The target is DNA polymerase subunit beta from Alphaproteobacteria.

Target sequence: MALRDDLHSRREQLIAIAARHGATNLRLFGSVLRHEERPDSDVDLLIDMAEDRGFGDYLALVEELEDALSRRVDVVIERSLSPHFRPYIEAEAQPL

Starting antibody Fv, numbered sequentially along each chain: VH: QVQLVQSGAEVKKPGASVKVSCKASGYIFAHDFIHWVRQAPGQGLEWMGRIKLGSDYIKYAPRLQDRVTMTRDTSTSTVYMELSSLRSEDTAVYYCARDDGDIFGGLAYWGQGTTVTVSS VL: DVVMTQSPLSLPVTLGQPASISCKSSQSLQRKYVPTMLNWFQQRPGQSPRRLIYEASKRASGVPDRFSGSGSGTDFTLKISRVEAEDVGVYYCMQILQTPWTFGQGTRLEIK

Folding the sequences together gives this model.
């Protein structure tokens, strides 16, 4: 099973983890989305973070996602996305 | 303006426990995190752990997890740090600190510190 | 654990002159597409630490512009363009990429 398909099959678990930390609208991007991942590739996720959640919730979210997936997860908050990366990430990102 | 006010200095014997409080004045959202950081005399800073006020989330530094307990009372906006089986090397100033909620930066606001002295 | 190493540990500086403090991490503090999770703190004598810099290079509110941070990956620098008497104290870098969060050993800045 490809990693992208595995992530989709777990989407309810990942959404529940995200919701605990005020994160919604989980979207996949990067090498896993493009089926270019290596066995040790990071999972790249784009999210919306509630305005009343801060850095503590971001770190806790990353920790729980990495525990659930047993791999490095790069979590990107859309409103914090730099202008240099935004066109590329927004163009490719897909809902889980 | 949020301020963090800590309980007063403590003197303890080896083997005892100490419980330090940290009260946040003003409104605190349930999603705030409070950290504990200690500093032995003449030494640097050591992060001890963090607790979220509005949930069961607690993370302890692995070196201390067998002896440290963090609790909270959301009705009084107060967190507690308890360190058990005290040793002389636990003599330190204990700080609580809080994140600023909407930027990528930690430990924006610090309490005044609580001196804990462990002596035979 | 991520080990943070500062140099120098003691920094005597002539009033009005620049100061530079190095901080190195045992592993990269860079994650893709997110800010670098490196803070700088100042602790004046007898006081609690206060945050100076976050995200490696952003000044915290109320911090004078003579303080600047730079660096990426594993190498970071705090600079004070012209040292003032009130800058006396100990400066710490801190990584917040992963728990346990860890500090450098501190750099004691003194006016000589």

Nothing here was measured experimentally; all structures and binding effects are computational predictions.

The first variant, VH Phe104Ala/VL Trp101Ile, was predicted to stabilize binding. VH Phe104 had packed against target Phe55 and Tyr58, whereas alanine only grazed Phe55. VL position 101 switched from target Leu59 to Phe55, which also gained packing from VH His35 and Asp99 and a backbone hydrogen bond with VH Asp102. Removing two bulky rings may have let the binder close around Phe55. This variant became the template for subsequent mutations.

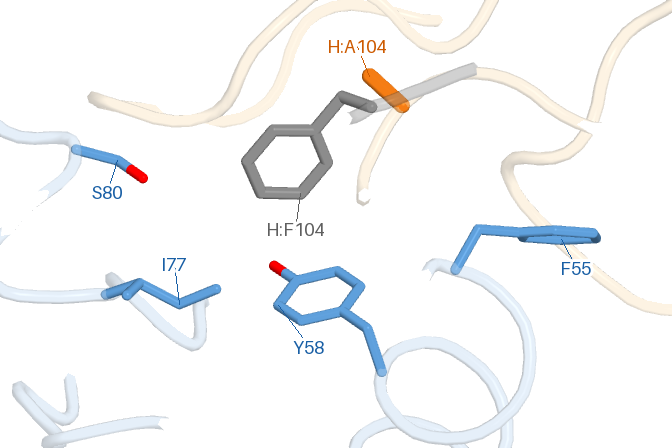
VH Phe104Ala, with the old side chain in gray, the new one in orange, and target Phe55, Tyr58, Ile77 and Ser80 in blue. Throughout, dashed lines are the polar contacts of just the one model drawn; the text goes by what most predictions agree on, which may be fewer bonds.

For VH His31Tyr/Ile103Ser, predicted affinity roughly matched that of the template, which was retained. Tyrosine packed against target Asp52 and Arg53 but lacked histidine's hydrogen bond to Arg53. Serine gave up isoleucine's contacts with target Gly54, Tyr58 and Ile77. The binder shifted, and new contacts with target Arg20, His21 and Ala60 may have offset these losses.

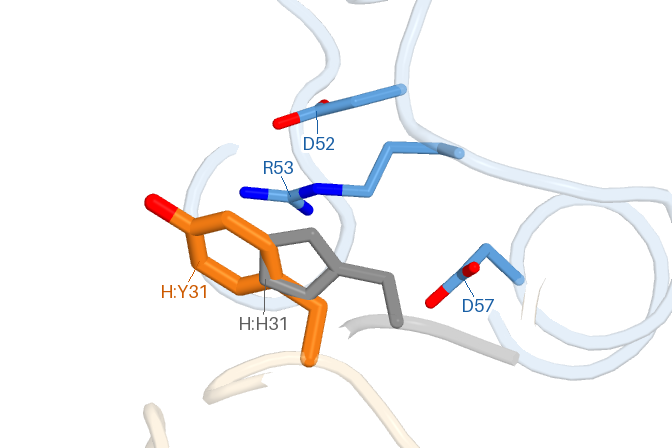
VH His31Tyr beside target Asp52, Arg53 and Asp57.

VH Lys59Phe/VL Gln98Tyr was predicted to make a far looser binder. Both original residues had lightly touched target Glu63, and the glutamine also brushed target Leu59. Aromatic rings may be poorly suited to this acidic neighborhood, but the complex could not be modelled reliably, so no new contacts were available to explain the result.

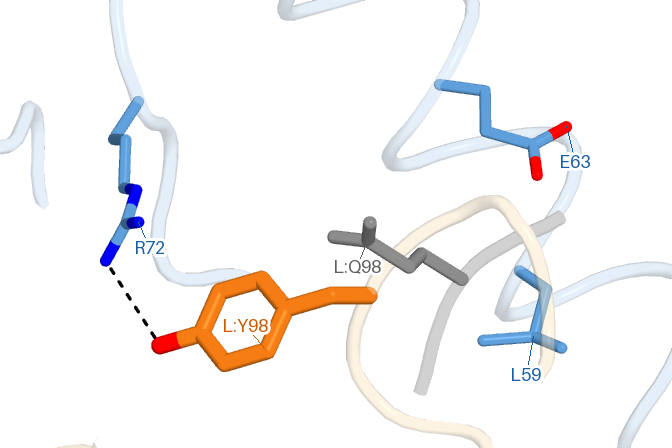
VL Gln98Tyr with target Leu59, Glu63 and Arg72.

With VH Lys52Glu/VL Ile96Thr, the modelled binder held the target less tightly. Lysine had formed a salt bridge with target Asp57; glutamate placed a like charge beside it. The smaller, more polar threonine lost isoleucine's packing against target Phe55, and the binder moved. Charge repulsion and the loss of hydrophobic contact could both have contributed.

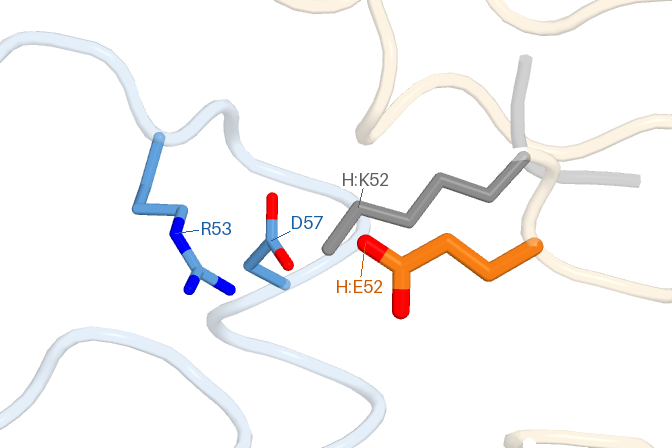
VH Lys52Glu near target Arg53 and Asp57.

VH Phe29Tyr/Phe33Trp was computed to be stabilizing for binding. Neither residue at VH position 29 made a persistent target contact. Tryptophan kept phenylalanine's packing against target Gly56 and Asp57, extended it to Ala60, and hydrogen-bonded to Asp57. An indole offers a broad face for covering small helical residues, along with a donor that phenylalanine lacks, although its contribution was not isolated. Both mutations entered the template.

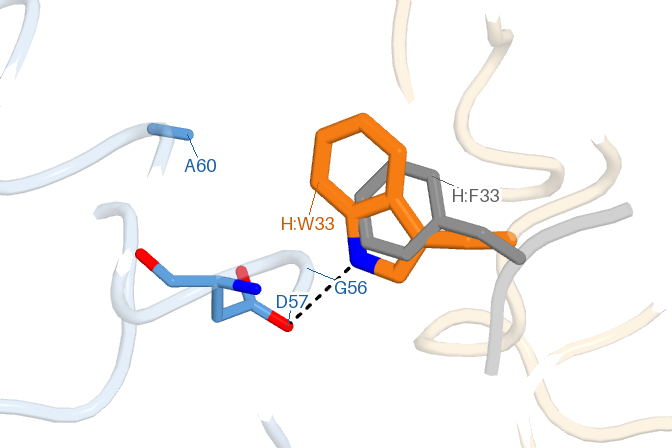
VH Phe33Trp with target Gly56, Asp57 and Ala60.

In variant VH Lys52Glu/Ile103Thr, predicted affinity fell far below that of the template. A like-charge pair again replaced the salt bridge to target Asp57, and VH Trp33 lost its hydrogen bond to the same aspartate. Threonine only skimmed target Phe55, where isoleucine had packed against Gly54 and Ile77. The charge reversal may thus have disturbed neighboring interactions as well as its own.

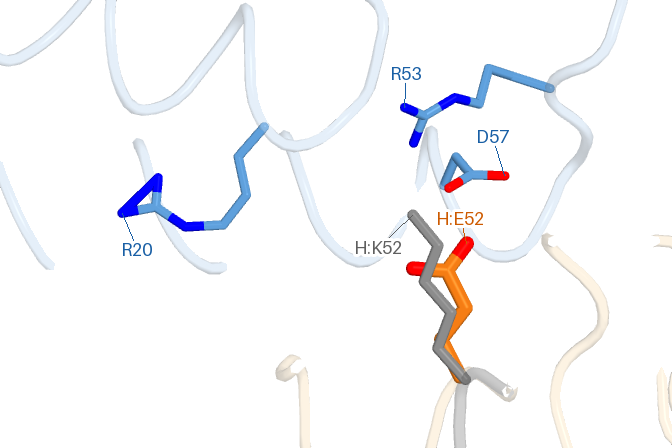
VH Lys52Glu with target Arg20, Arg53 and Asp57.

VH Trp33Phe/Gly101Asn likely made a looser binder, according to the prediction. Phenylalanine still covered target Gly56, Asp57 and Ala60 but could not hydrogen-bond to Asp57. Asparagine, like the glycine before it, made only marginal contact. The binder shifted and VH Arg50 lost its hold on target Gly56. The result was consistent with a useful role for the indole hydrogen bond.

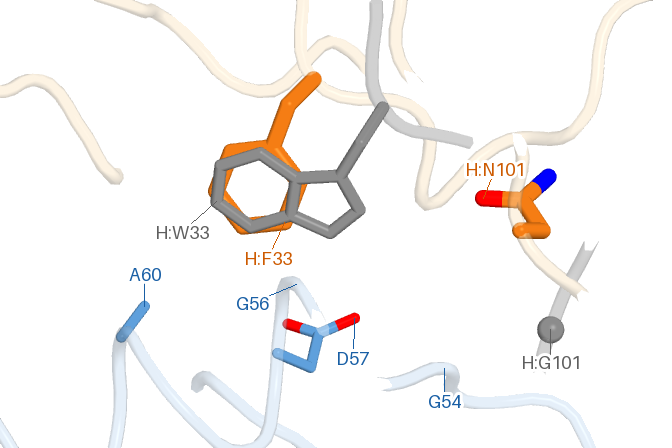
VH Trp33Phe/Gly101Asn alongside target Gly54, Gly56, Asp57 and Ala60.

With VH Tyr57Phe/VL Ile101Arg, binding appeared much weaker in the model. Tyrosine had hydrogen-bonded to target Glu63 and packed against His21, Ala60 and Glu64. Phenylalanine, lacking the hydroxyl, lay against target Arg20 and His21. Arginine surrendered isoleucine's packing against target Phe55 and formed no salt bridge with Glu63, possibly leaving a poorly compensated charge beside a hydrophobic patch.

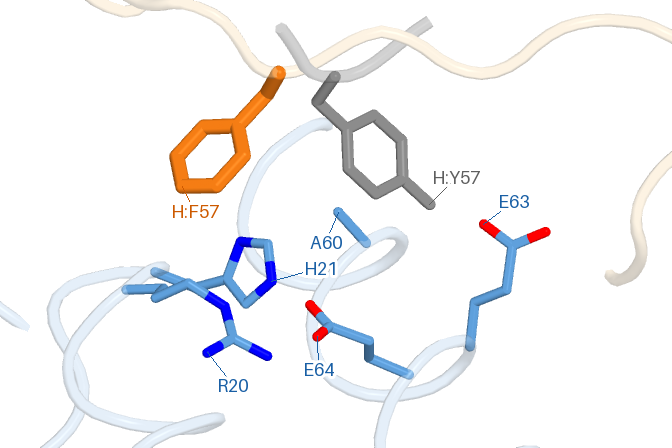
VH Tyr57Phe among target Arg20, His21, Ala60, Glu63 and Glu64.

The computed verdict on VH His35Met/Gly101Glu was that it strongly destabilized binding. Methionine packed against target Phe55 as histidine had, and glutamate retained glycine's glancing contacts with target Arg53 and Gly54. Contacts elsewhere were both gained and lost. These changes did not explain so large an effect, although replacing a glycine can restrict the shapes available to a loop.

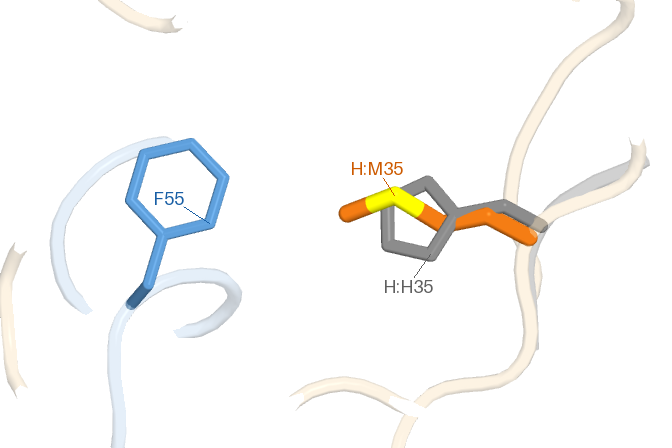
VH His35Met next to target Phe55.

Predicted affinity decreased for VH Lys52Tyr/VL Val34Thr. Tyrosine scarcely reached target Arg53 and Asp57, and the salt bridge disappeared. Threonine, similar to valine in shape but more polar, loosened the packing against target Tyr58. No opposing charge was introduced this time, suggesting that loss of the salt bridge could itself be costly, though the VL mutation may have shared responsibility.

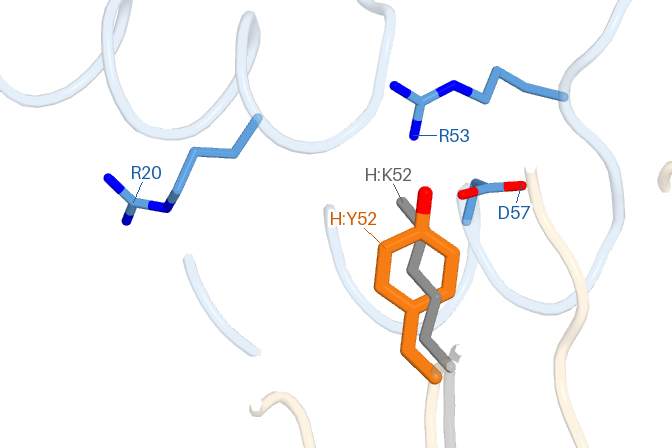
VH Lys52Tyr near target Arg20, Arg53 and Asp57.

VH Lys52Val/Ile103Tyr was expected from the computation to give a much looser binder. Valine made no lasting target contact, and target Asp57 lost both its salt bridge and its hydrogen bond from VH Trp33. Despite its size, tyrosine only brushed target Phe55, Ile77 and Ser80, giving up isoleucine's packing. Once more, a setback accompanied removal of VH Lys52.

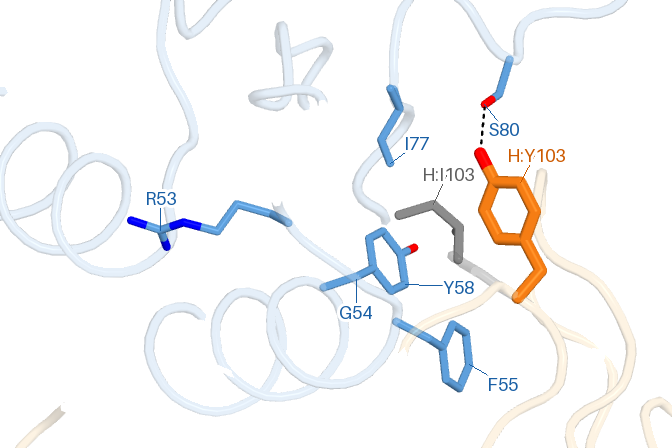
VH Ile103Tyr with target Gly54, Phe55, Tyr58, Ile77 and Ser80.

With VH Gly106Leu/VL Val34Met, the binder was predicted to hold the target more tightly. Leucine packed against target Phe55, which glycine had hardly reached. Methionine preserved valine's contact with target Tyr58 and extended to Val76 and Ile77. VL Met37 also engaged target Phe55, while VH His35 and Asp99 withdrew from it. The longer nonpolar side chains probably covered this hydrophobic surface better, and both were carried into the template.

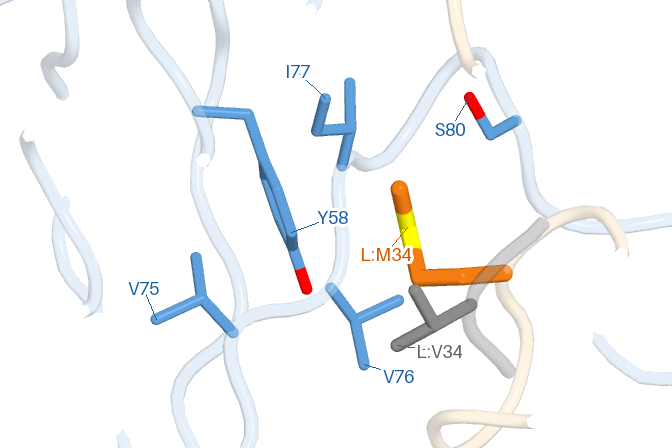
VL Val34Met beside target Tyr58, Val75, Val76, Ile77 and Ser80.

VH Ile103Phe/VL Met34Leu was predicted to destabilize binding. VH Ile103 made only light contacts in this template, whereas phenylalanine packed against target Gly54, Phe55, Tyr58 and Ile77 and added a backbone hydrogen bond. Leucine, however, kept only target Tyr58, losing Val76 and Ile77, and neighboring VL residues also lost contacts. Methionine's flexible reach may have mattered more than the added aromatic packing.

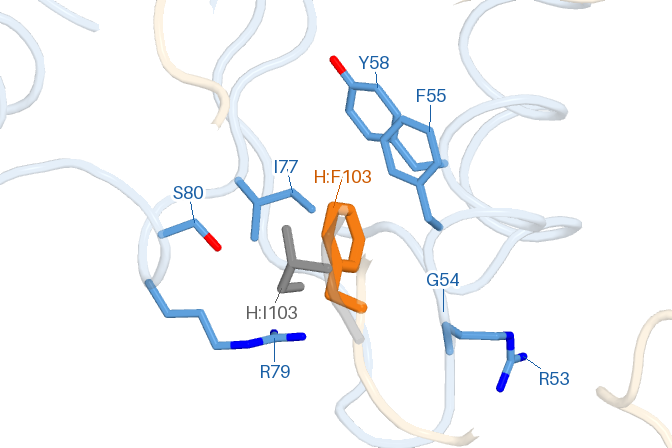
VH Ile103Phe among target Gly54, Phe55, Tyr58 and Ile77.

Variant VH Gly105Phe/VL Thr99Val had lower computed affinity than the template. Glycine had grazed target Phe55, but phenylalanine found no stable partner on the target. Valine lay against target Glu63 without the hydrogen bond that threonine had supplied. Exchanging a hydroxyl for a methyl group beside a carboxylate was a plausible cost, as was adding bulk to the VH loop.

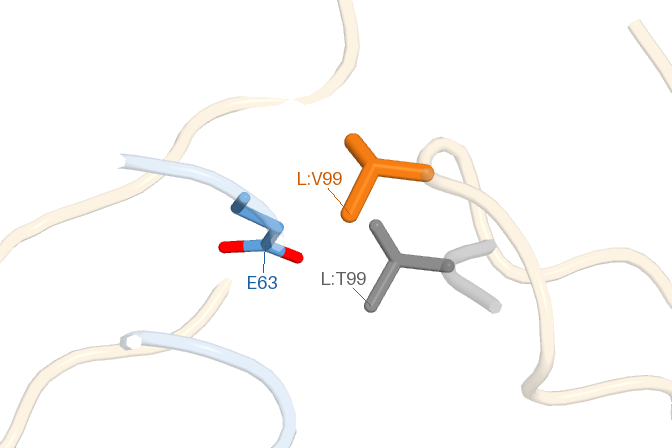
VL Thr99Val next to target Glu63.

VH Lys59Tyr/VL Gln98Ile made a far looser binder in the prediction. Tyrosine packed against target Ala60 and Glu63, where lysine had made little contact, but VH Tyr57 lost its interactions with those same residues. Isoleucine lost glutamine's faint contact with target Leu59. The new ring may have displaced a better-placed neighbor, although the two mutated positions were never tested separately.

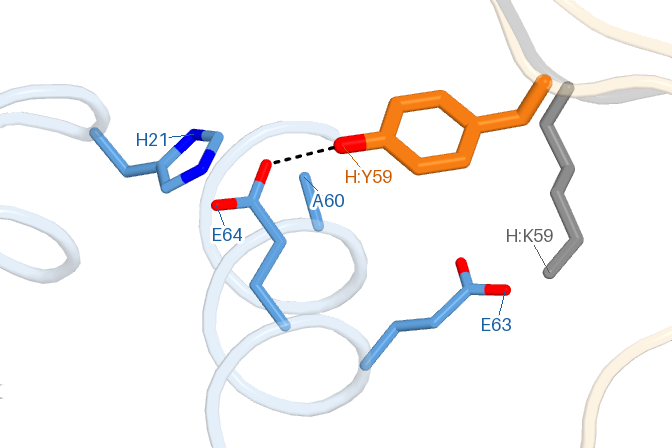
VH Lys59Tyr with target His21, Ala60, Glu63 and Glu64.

With VH Ile103Val/VL Met37Leu, modelled binding was about as tight as before, and the template stayed unchanged. Valine, like isoleucine, touched the target only lightly. Leucine kept methionine's packing against target Phe55 but not Tyr58, and VL Met34 lost contact with target Ile77. These conservative mutations were perhaps tolerated because Phe55 remained covered.

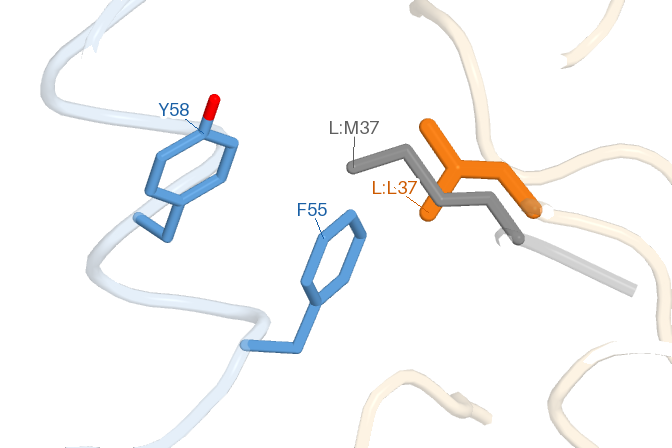
VL Met37Leu beside target Phe55 and Tyr58.

VH His31Tyr/Trp33Phe was computed to be destabilizing for binding. Tyrosine added packing against target Asp52 but lost the hydrogen bond to Arg53. Phenylalanine lost the hydrogen bond to target Asp57 and the contact with Ala60. Because VH His31Tyr had earlier appeared in a neutral variant, removal of the tryptophan was the likelier cause.

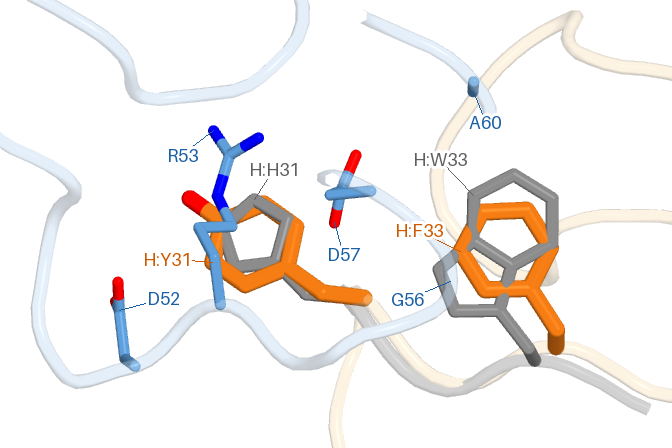
VH His31Tyr/Trp33Phe with target Asp52, Arg53, Gly56, Asp57 and Ala60.

The best design overall was therefore the template carrying VH Phe29Tyr/Phe33Trp/Phe104Ala/Gly106Leu and VL Val34Met/Trp101Ile. Its predicted binding ranked far above that of the starting Fv, and its interface was modelled with confidence.

Final sequence: VH: QVQLVQSGAEVKKPGASVKVSCKASGYIYAHDWIHWVRQAPGQGLEWMGRIKLGSDYIKYAPRLQDRVTMTRDTSTSTVYMELSSLRSEDTAVYYCARDDGDIAGLLAYWGQGTTVTVSS VL: DVVMTQSPLSLPVTLGQPASISCKSSQSLQRKYMPTMLNWFQQRPGQSPRRLIYEASKRASGVPDRFSGSGSGTDFTLKISRVEAEDVGVYYCMQILQTPITFGQGTRLEIK

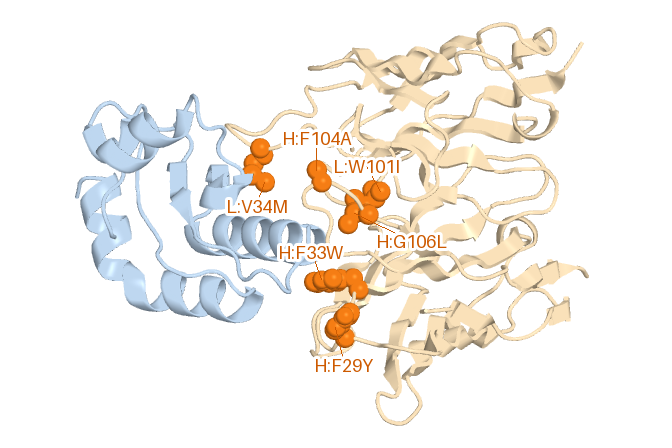
The whole final complex, with the target in pale blue, the binder in pale orange, and side chains that differ from the start as orange spheres.

Against this target, the predictions favor a hydrophobic center flanked by matched polar groups. Target Phe55 is best served by aliphatic side chains, here VH Leu106, VL Met37 and VL Ile96, in combination with a small residue at VH 104 and isoleucine at VL 101. A long, flexible VL Met34 spans target Tyr58, Val76 and Ile77, while aromatic VL Tyr33 covers target Phe29, Val76, Leu81, Phe85 and Ile89.

Around this center, the predictions favor positive charges and hydrogen-bond donors facing the target's acids: VH Lys52 and Trp33 for target Asp57; VH Arg50, VH Tyr57 and VL Thr99 for target Glu63; and VL Arg31 and Lys32 for the patch formed by target Asp74 and Asp44. They disfavor replacing VH Lys52, removing the donors at VH 33, VH 57 or VL 99, introducing charge at position 101 of either chain, and combining an aromatic at VH 59 with a bulky hydrophobic residue at VL 98. Since the mutations came in pairs, each single-position preference remains an inference.